Researcher: The site on this bacterial DUF4276 family protein combines a strand, with backbone groups available for hydrogen bonding, and helices where greasy side chains lie beside charged ones. How does a minibinder satisfy both?

The target sequence is: MIESQLGHSISKRFIPYVQMHEFEALLFSDPIIFAKSIDKPAIASELLTIRNSFASPEEINDGPMTAPSKRILTLIAEYQKPTMGVIGALEINLPVLRHECQLFNKWLCCLEHLSS

The starting binder is: QLTIDEAIDELFRILAASDADEVVLSAAAVVDEDSGEITIEIRRRNRDGKREGRSRLSASATVQ

Here is the predicted structure of the unmutated complex.
Amino acid sequence: MIESQLGHSISKRFIPYVQMHEFEALLFSDPIIFAKSIDKPAIASELLTIRNSFASPEEINDGPMTAPSKRILTLIAEYQKPTMGVIGALEINLPVLRHECQLFNKWLCCLEHLSS
Amino acid sequence: QLTIDEAIDELFRILAASDADEVVLSAAAVVDEDSGEITIEIRRRNRDGKREGRSRLSASATVQ
């Protein structure tokens, strides 16, 4: 464990990641692809309106009552993360998520740099 | 024992597969410079705070 090794190894590096309150913030990285991936293309414009009111998807967590998942549930009452969220994330895919979510991307870049 | 690229893919799967209402509280990587082992820990909690969980991945910086 890290604490048990402090006296023996000062060579450990700690690479923290900025907290994300909800996974669903990432789904706003491409609202059009997300809406299509779950067979709800009609709500793409409403999701896009939400996305465009923030500088990045990672900022869509400005309060407990306006959390990303609650925003999605308001538009899609039957939304379920294990099916719809997963399908949406896979269709959006990591390159788009990393492009839109700069904090997430920076942390991943730090990890990739470790393998130089 | 994952490569860095495999660990990133698995991390994405963990984030995507979380139960409804789960919130990622933090993620961190610790690198053991002597061994090249990388440990990624993800702490999650549901929104009401009644359940907490940890997920841990191990990867090697010296294997591609």
């Amino acid at each position: 464990m890290i604490e048990s090794q402090l006296g023996h190894s000062i060579s450990k590096r700690f690479i923290p990641y900025v907290q994300m309150h909800e996974f669903e913030a990432l789904l706003f990285s491409d609202p059009i692809i997300f809406a299509k991936s779950i067979d709800k293309p009609a709500i793409a414009s409403e999701l896009l309106t939400i996305r465009n009111s923030f500088a990045s998807p990672e900022e869509i967590n400005d309060g407990p009552m306006t959390a990303p998942s609650k925003r999605i549930l308001t538009l899609i009452a039957e939304y379920q993360k294990p099916t719809m969220g997963v399908i949406g994330a896979l269709e959006i895919n990591l390159p788009v998520l990393r492009h839109e979510c700069q904090l997430f991307n920076k942390w991943l870049c730090c990890l990739e740099h470790l393998s130089s | 024992q994952l490569t860095i690229d495999e660990a990133i893919d698995e991390l994405f799967r963990i984030l995507a597969a979380s139960d409804a209402d789960e919130v990622v509280l933090s993620a961190a990587a610790v690198v053991d410079e002597d061994s090249g082992e990388i440990t990624i820990e993800i702490r999650r909690r549901n929104r009401d705070g009644k359940r907490e969980g940890r997920s841990r991945l191990s990867a090697s910086a010296t294997v591609q």

Modeller: All structures and binding effects here are computed; none of these binders has been made or assayed. At the start, the binder's first strand pairs with the target's strand, and its helix lies against the target's helices.

Researcher: In that helix, Phe12 touches target Ala89, Leu94 and Leu97, and Leu15 touches target Phe104. What do F12L and L15G do to the interaction?

Modeller: They are predicted to loosen it greatly. No reliable pose emerges, so contacts cannot explain it, though both remove hydrophobic bulk and glycine may destabilize the helix.

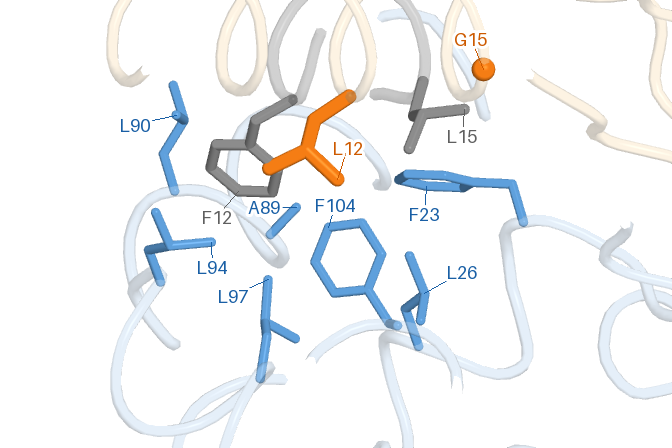
F12L and L15G, old side chains gray and new ones orange, with target residues including Leu94, Leu97 and Phe104 in blue. Throughout, dashed lines are the polar contacts of just the one model drawn; some don't hold up in repeat predictions, and the text doesn't count them.

Researcher: Binder helix residue Asp5 sits near target Glu112, and binder loop residue Glu22 grazes target His21, Glu22 and Phe23. How do D5P and E22T change affinity?

Modeller: They raise predicted affinity and enter the baseline. Pro5 has no lasting contact, and Thr22 brushes target His21 and Glu22. Either substitution could help by relieving repulsion between acids.

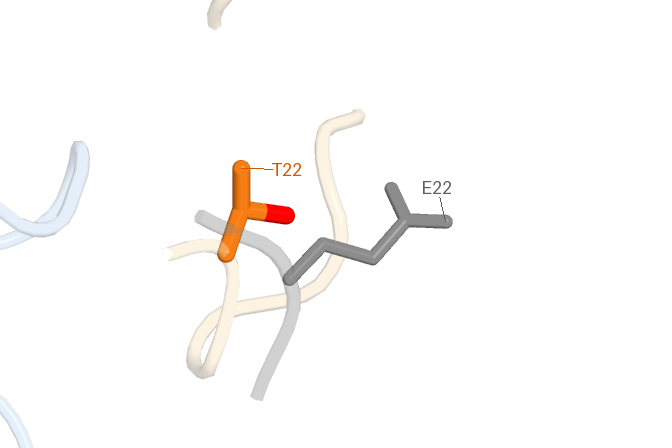
E22T, with no target residue near enough to draw.

Researcher: Binder helix residue Ile8 meets target Leu108, Leu111 and Glu112, and loop residue Ala61 meets target Leu114. Is the I8V, A61M variant stronger or weaker than the baseline?

Modeller: Much weaker, by prediction. Val8 keeps only Leu108, while Met61 still reaches Leu114. Lost packing or crowding by methionine could be responsible.

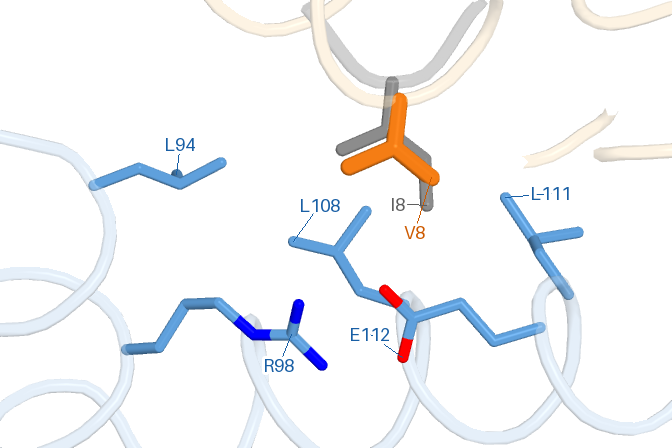
I8V with target Leu108, Leu111 and Glu112.

Researcher: In the binder helix, Ile4 rests on target Leu114 and Ser115, and Ala16 on target Phe23. What's the likely effect of I4V with A16G?

Modeller: A predicted loss in binding. Val4 moves to target Leu111 and Glu112, and Gly16 only skims Phe23 and its neighbours. Losing alanine's methyl may cost both packing and helix stability.

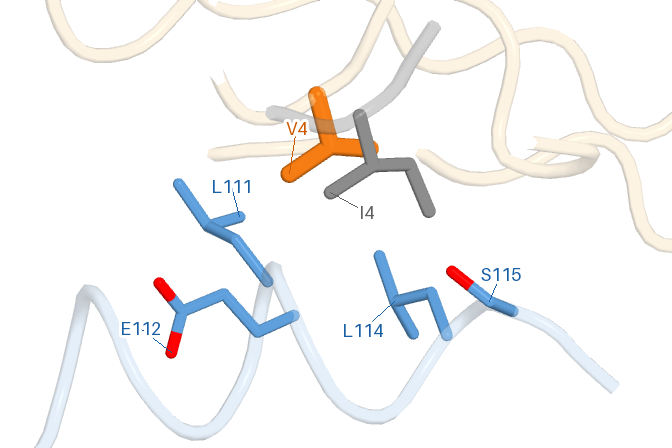
I4V with target Leu111, Glu112, Leu114 and Ser115.

Researcher: Binder Phe12 contacts target Ala89, Leu90, Leu94 and Leu97, and Leu15 contacts target Phe23 and Phe104. Say we introduce F12L and L15I: gain, loss or no real change?

Modeller: A computed loss. Ile15 retains both partners, but Leu12 reaches only Leu94 and Leu97, suggesting that leucine covers this patch less well than the ring.

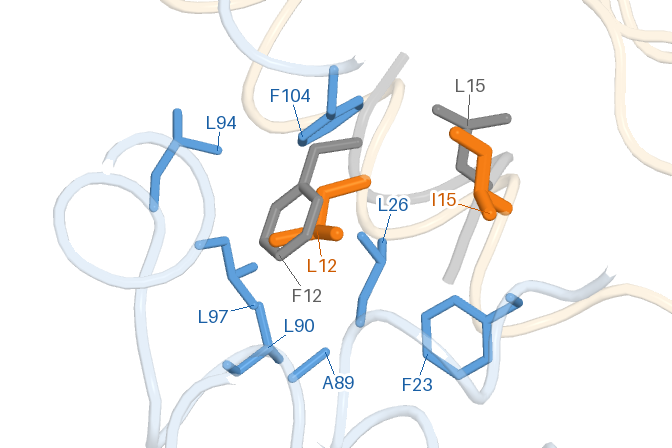
F12L and L15I with target Phe23, Leu90, Leu94, Leu97 and Phe104.

Researcher: What does F12L, at that same patch, do alongside S26V, where the binder's strand serine touches target Val18?

Modeller: The modelled interaction loosens. Leu12 holds only target Leu97, and Val26 gives up Val18 to graze target Tyr17. The missing ring is again a suspect, though it is not isolated.

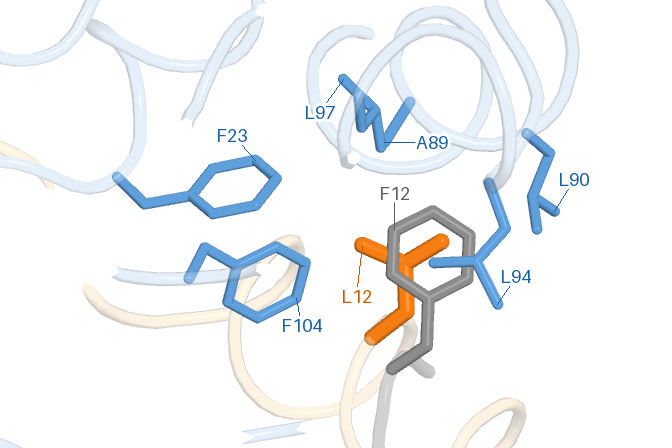
F12L with target Ala89, Leu90, Leu94 and Leu97.

Researcher: Binder Ile4 lies against target Leu114 and Ser115, and loop residue Asp21 just reaches target Glu22. How do I4V and D21S change affinity?

Modeller: Predicted affinity is about the same, so the baseline stays. Val4 meets target Leu111, Glu112 and Ser115, and Ser21 has no stable partner. Valine seems tolerable, which points toward A16G in the earlier loss.

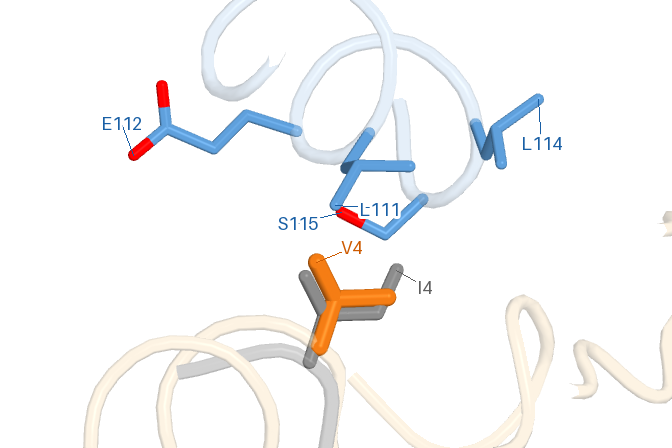
I4V beside target Leu111, Glu112, Leu114 and Ser115.

Researcher: Is a variant with I4M and F12S stronger or weaker? It replaces that same isoleucine and the binder ring lying on target Ala89, Leu90, Leu94 and Leu97.

Modeller: Far weaker in the prediction, with no dependable pose to inspect. A small polar serine plausibly suits those leucines poorly, but methionine may contribute.

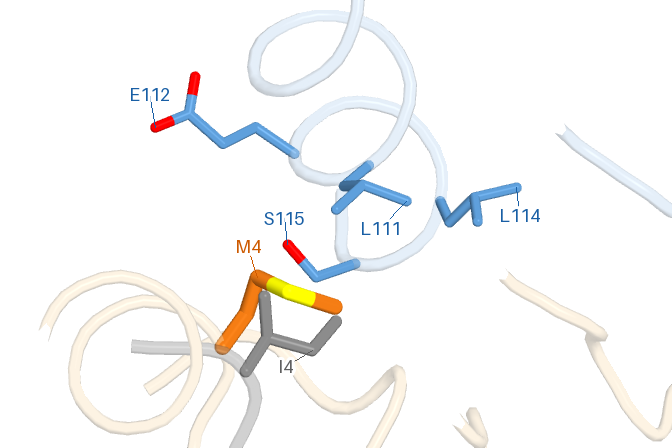
I4M with target Leu111, Glu112, Leu114 and Ser115.

Researcher: Binder loop residue Ala20 lightly brushes target Glu22, Glu24, Ser69 and Lys81. What's the likely effect of A20E?

Modeller: No real change is predicted, and it is not kept. Glu20 makes a backbone hydrogen bond with Lys81, perhaps offset by the nearby acids.

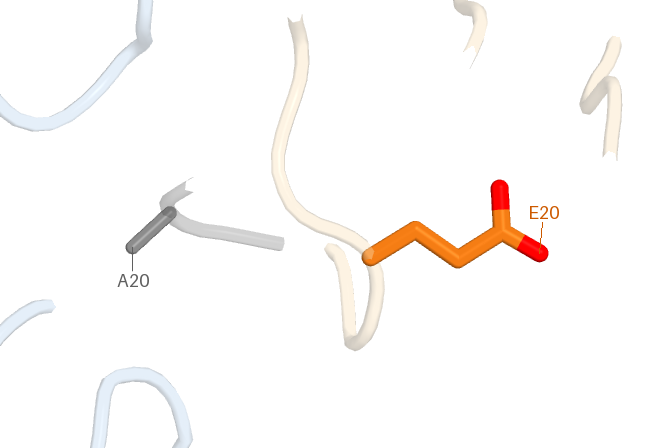
A20E, with the old binder laid onto the new pose and no target residue near enough to draw.

Researcher: Ser18, in the same binder loop, has no persistent contact. Say we introduce S18P: gain, loss or no real change?

Modeller: A predicted gain, and it joins the baseline. Pro18 nestles against target Phe23 and Lys81, while binder Ala16 trades Phe23 for target Leu90. Proline probably adds nonpolar surface and stiffens the loop.

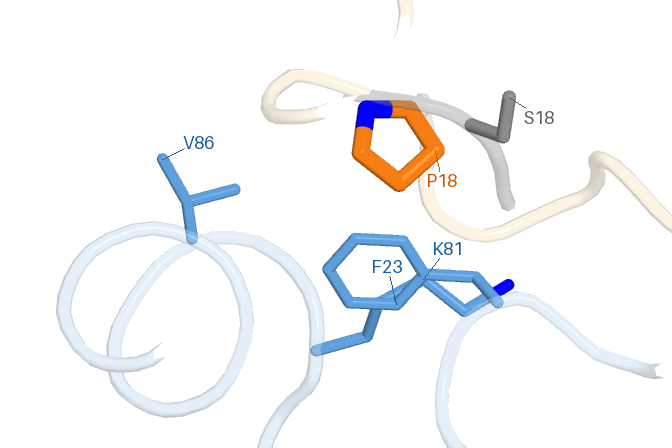
S18P with target Phe23, Lys81 and Val86.

Researcher: In the binder helix, Pro5 lacks a regular partner and Leu11 touches target Trp107. What do P5D and L11F do to the interaction?

Modeller: They loosen it in the model. Phe11 reaches target Phe104 as well as Trp107, but Asp5 is back beside target Glu112. That repulsion may outweigh any added packing.

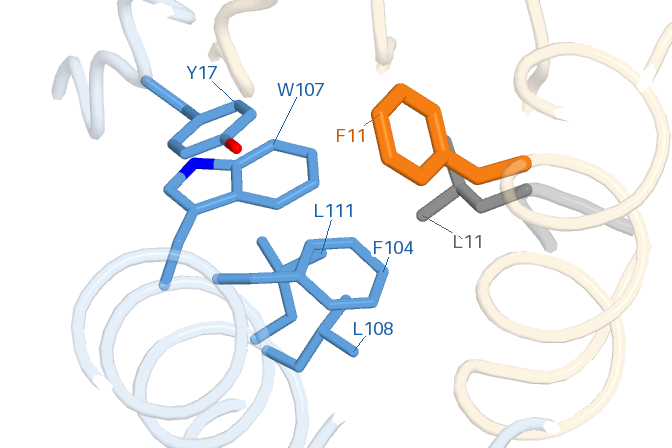
L11F with target Tyr17, Phe104 and Trp107.

Researcher: Binder Phe12 now covers target Leu90, Asn93, Leu94 and Leu97, and Ala61 sits on target Leu114. How do F12M and A61G change affinity?

Modeller: They lower computed affinity sharply. Met12 touches target Leu94 and Phe104 instead, and Gly61 scarcely reaches Leu114. Two hydrophobic contacts seem to erode together, so neither takes sole blame.

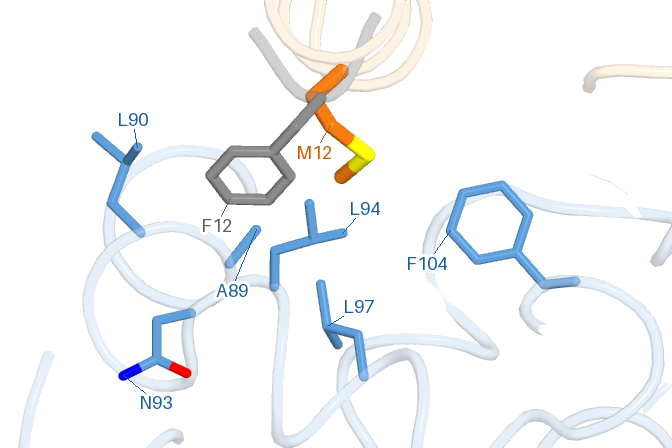
F12M with target Leu90, Asn93, Leu94, Leu97 and Phe104.

Researcher: With A61D alone replacing that alanine on target Leu114, is the binder stronger or weaker?

Modeller: It is predicted to be much weaker. Asp61 lies against target Ser115 instead, and binder Leu25 loses its backbone hydrogen bond with target Gln19. A charge probably fits badly beside leucine and disturbs the wider interface.

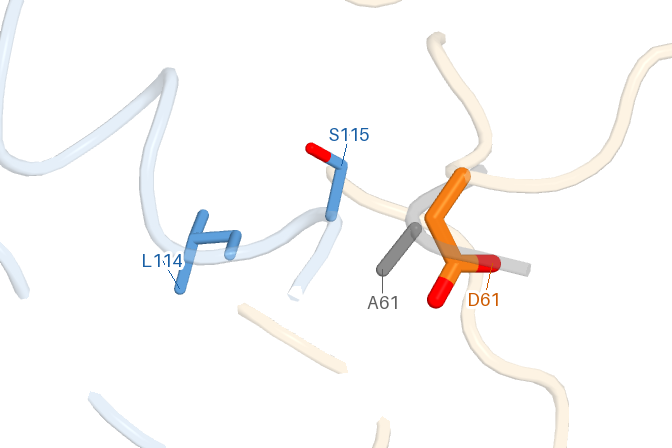
A61D with target Leu114 and Ser115.

Researcher: Val24 in the binder's first strand has no consistent contact, and Ile38 in its second touches target Leu114. What's the likely effect of V24T with I38V?

Modeller: An expected gain, and both are carried forward. Thr24 meets target Gln19 and hydrogen bonds to the backbone of target His21, while Val38 keeps Leu114. The new polar contact may explain it, although binder Leu25 loses its backbone pairing with Gln19 and neither substitution is isolated.

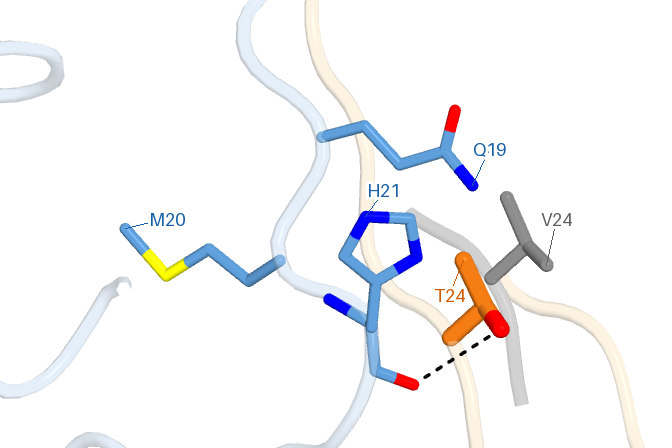
V24T with target Gln19, Met20 and His21.

Researcher: Binder Ala20 now rests on target Pro82. Say we introduce A20E here: gain, loss or no real change?

Modeller: No real change in predicted binding, so alanine stays. Glu20 also rests on Pro82, suggesting that either side chain serves.

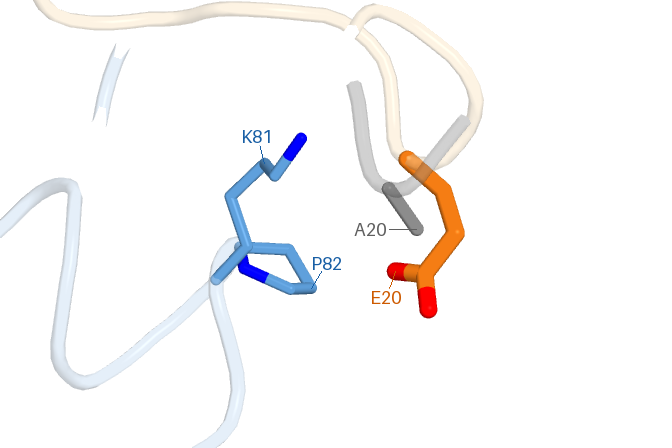
A20E with target Lys81 and Pro82.

Researcher: Binder Leu11 touches target Trp107, while binder loop residue Glu33 meets target Arg13 and pairs backbones with target Ser11. What do L11F and E33D do to the interaction?

Modeller: They tighten the modelled interaction and enter the baseline. Phe11 sits among target Tyr17, Phe104 and Trp107, and Asp33 keeps the backbone bond while forming a salt bridge with Arg13. Either could help, and the earlier loss with L11F may reflect its partner, P5D.

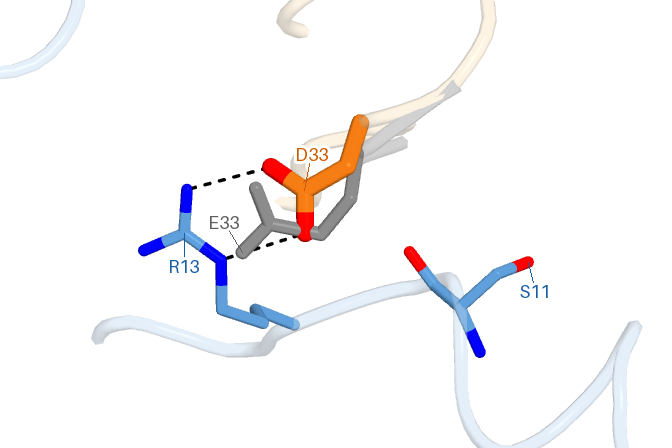
E33D with target Ser11 and Arg13.

Researcher: How does F11Y, in that cluster of target rings, change affinity?

Modeller: It lowers predicted affinity. Tyr11 keeps target Phe104 and Trp107 but loses Tyr17. The added hydroxyl may be awkward to fit or costly to bury.

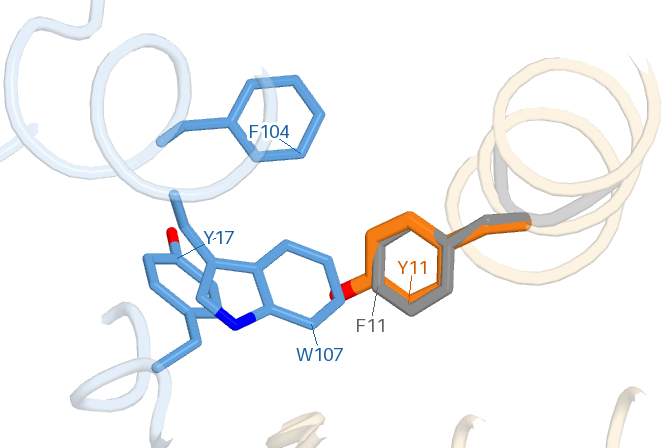
F11Y with target Tyr17, Phe104 and Trp107.

Researcher: Binder Ile8 lies on target Leu108, Leu111 and Glu112. Is the I8M variant stronger or weaker than the baseline?

Modeller: Far weaker, as computed. Met8 contacts target Leu94, Phe104 and Leu108, and the pose shifts. Together with the valine step, this suggests that both isoleucine's size and its branching matter.

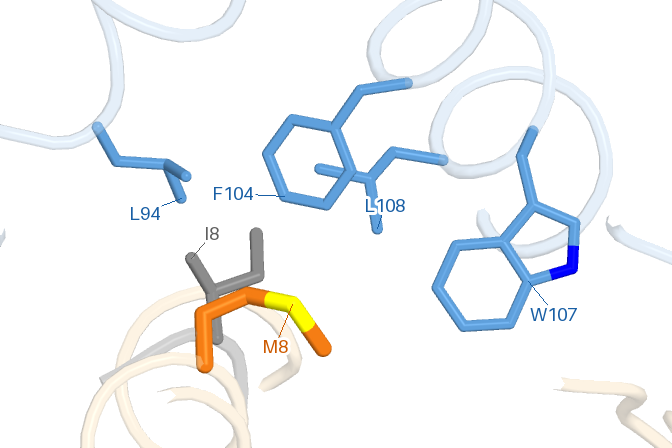
I8M, with the old binder laid onto the new pose, near target Leu94, Phe104, Trp107 and Leu108.

Researcher: Binder Ala20 touches target Pro82, and strand residue Leu25 leans on target Tyr17 and again pairs backbones with target Gln19. What's the likely effect of A20D with L25F?

Modeller: A large predicted loss. Asp20 merely grazes target Lys81, and Phe25 makes only glancing contacts, without the backbone bonds. Since position 20 tolerates another acid, the bulky ring is the likelier cause.

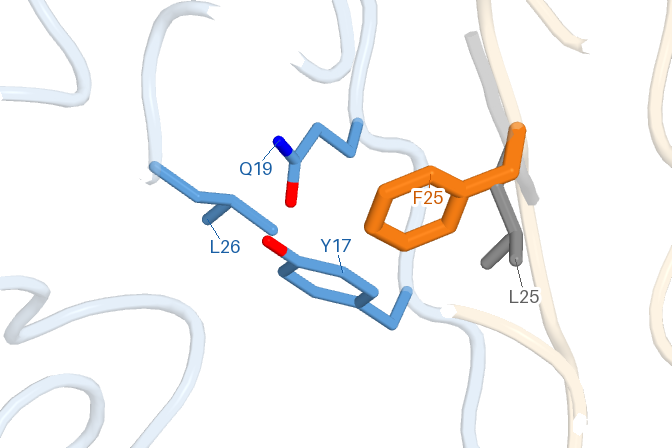
L25F with target Tyr17, Gln19 and Leu26.

Researcher: Which design comes out best overall?

Modeller: The one carrying D5P, L11F, S18P, E22T, V24T, E33D and I38V. It is predicted to bind far better than the start, with a confidently modelled interface.

Its sequence is: QLTIPEAIDEFFRILAAPDADTVTLSAAAVVDDDSGEVTIEIRRRNRDGKREGRSRLSASATVQ

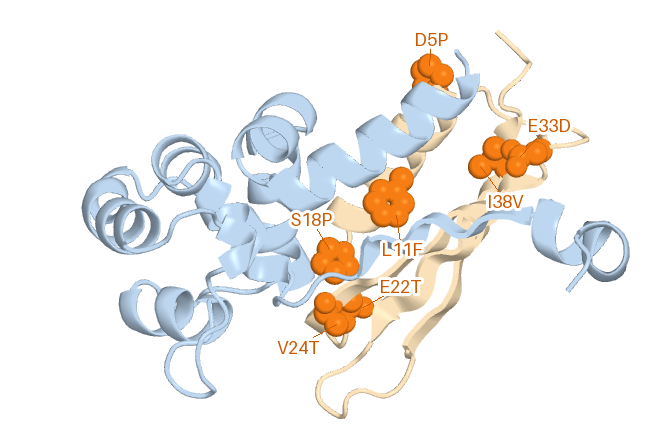
The final complex, target pale blue and binder pale orange, with side chains that differ from the start as orange spheres.

Researcher: So what does this target want from a binder?

Modeller: The predictions favor a closely fitted hydrophobic helix face: Ile8 against target Leu108 and Leu111, Phe11 among target Tyr17, Phe104 and Trp107, and Phe12 on the patch around target Leu94, supported by binder Leu15 and Ala16. They also favor Pro18 beside target Phe23 and a small, nonpolar Ala61 on target Leu114.

Along the binder's strand, they favor intact backbone pairing with leucine at 25, flanked by a hydrogen-bonding Thr24 and by Asp33 near target Arg13, though these preferences come from paired substitutions. Binder positions 4 and 20 seem more forgiving.

They argue against acids at binder positions 5 and 22 facing target glutamates, an acid at 61, a hydroxyl on the ring at 11, glycine in the helix, and any loss of the branched shape at 8 or the ring at 12.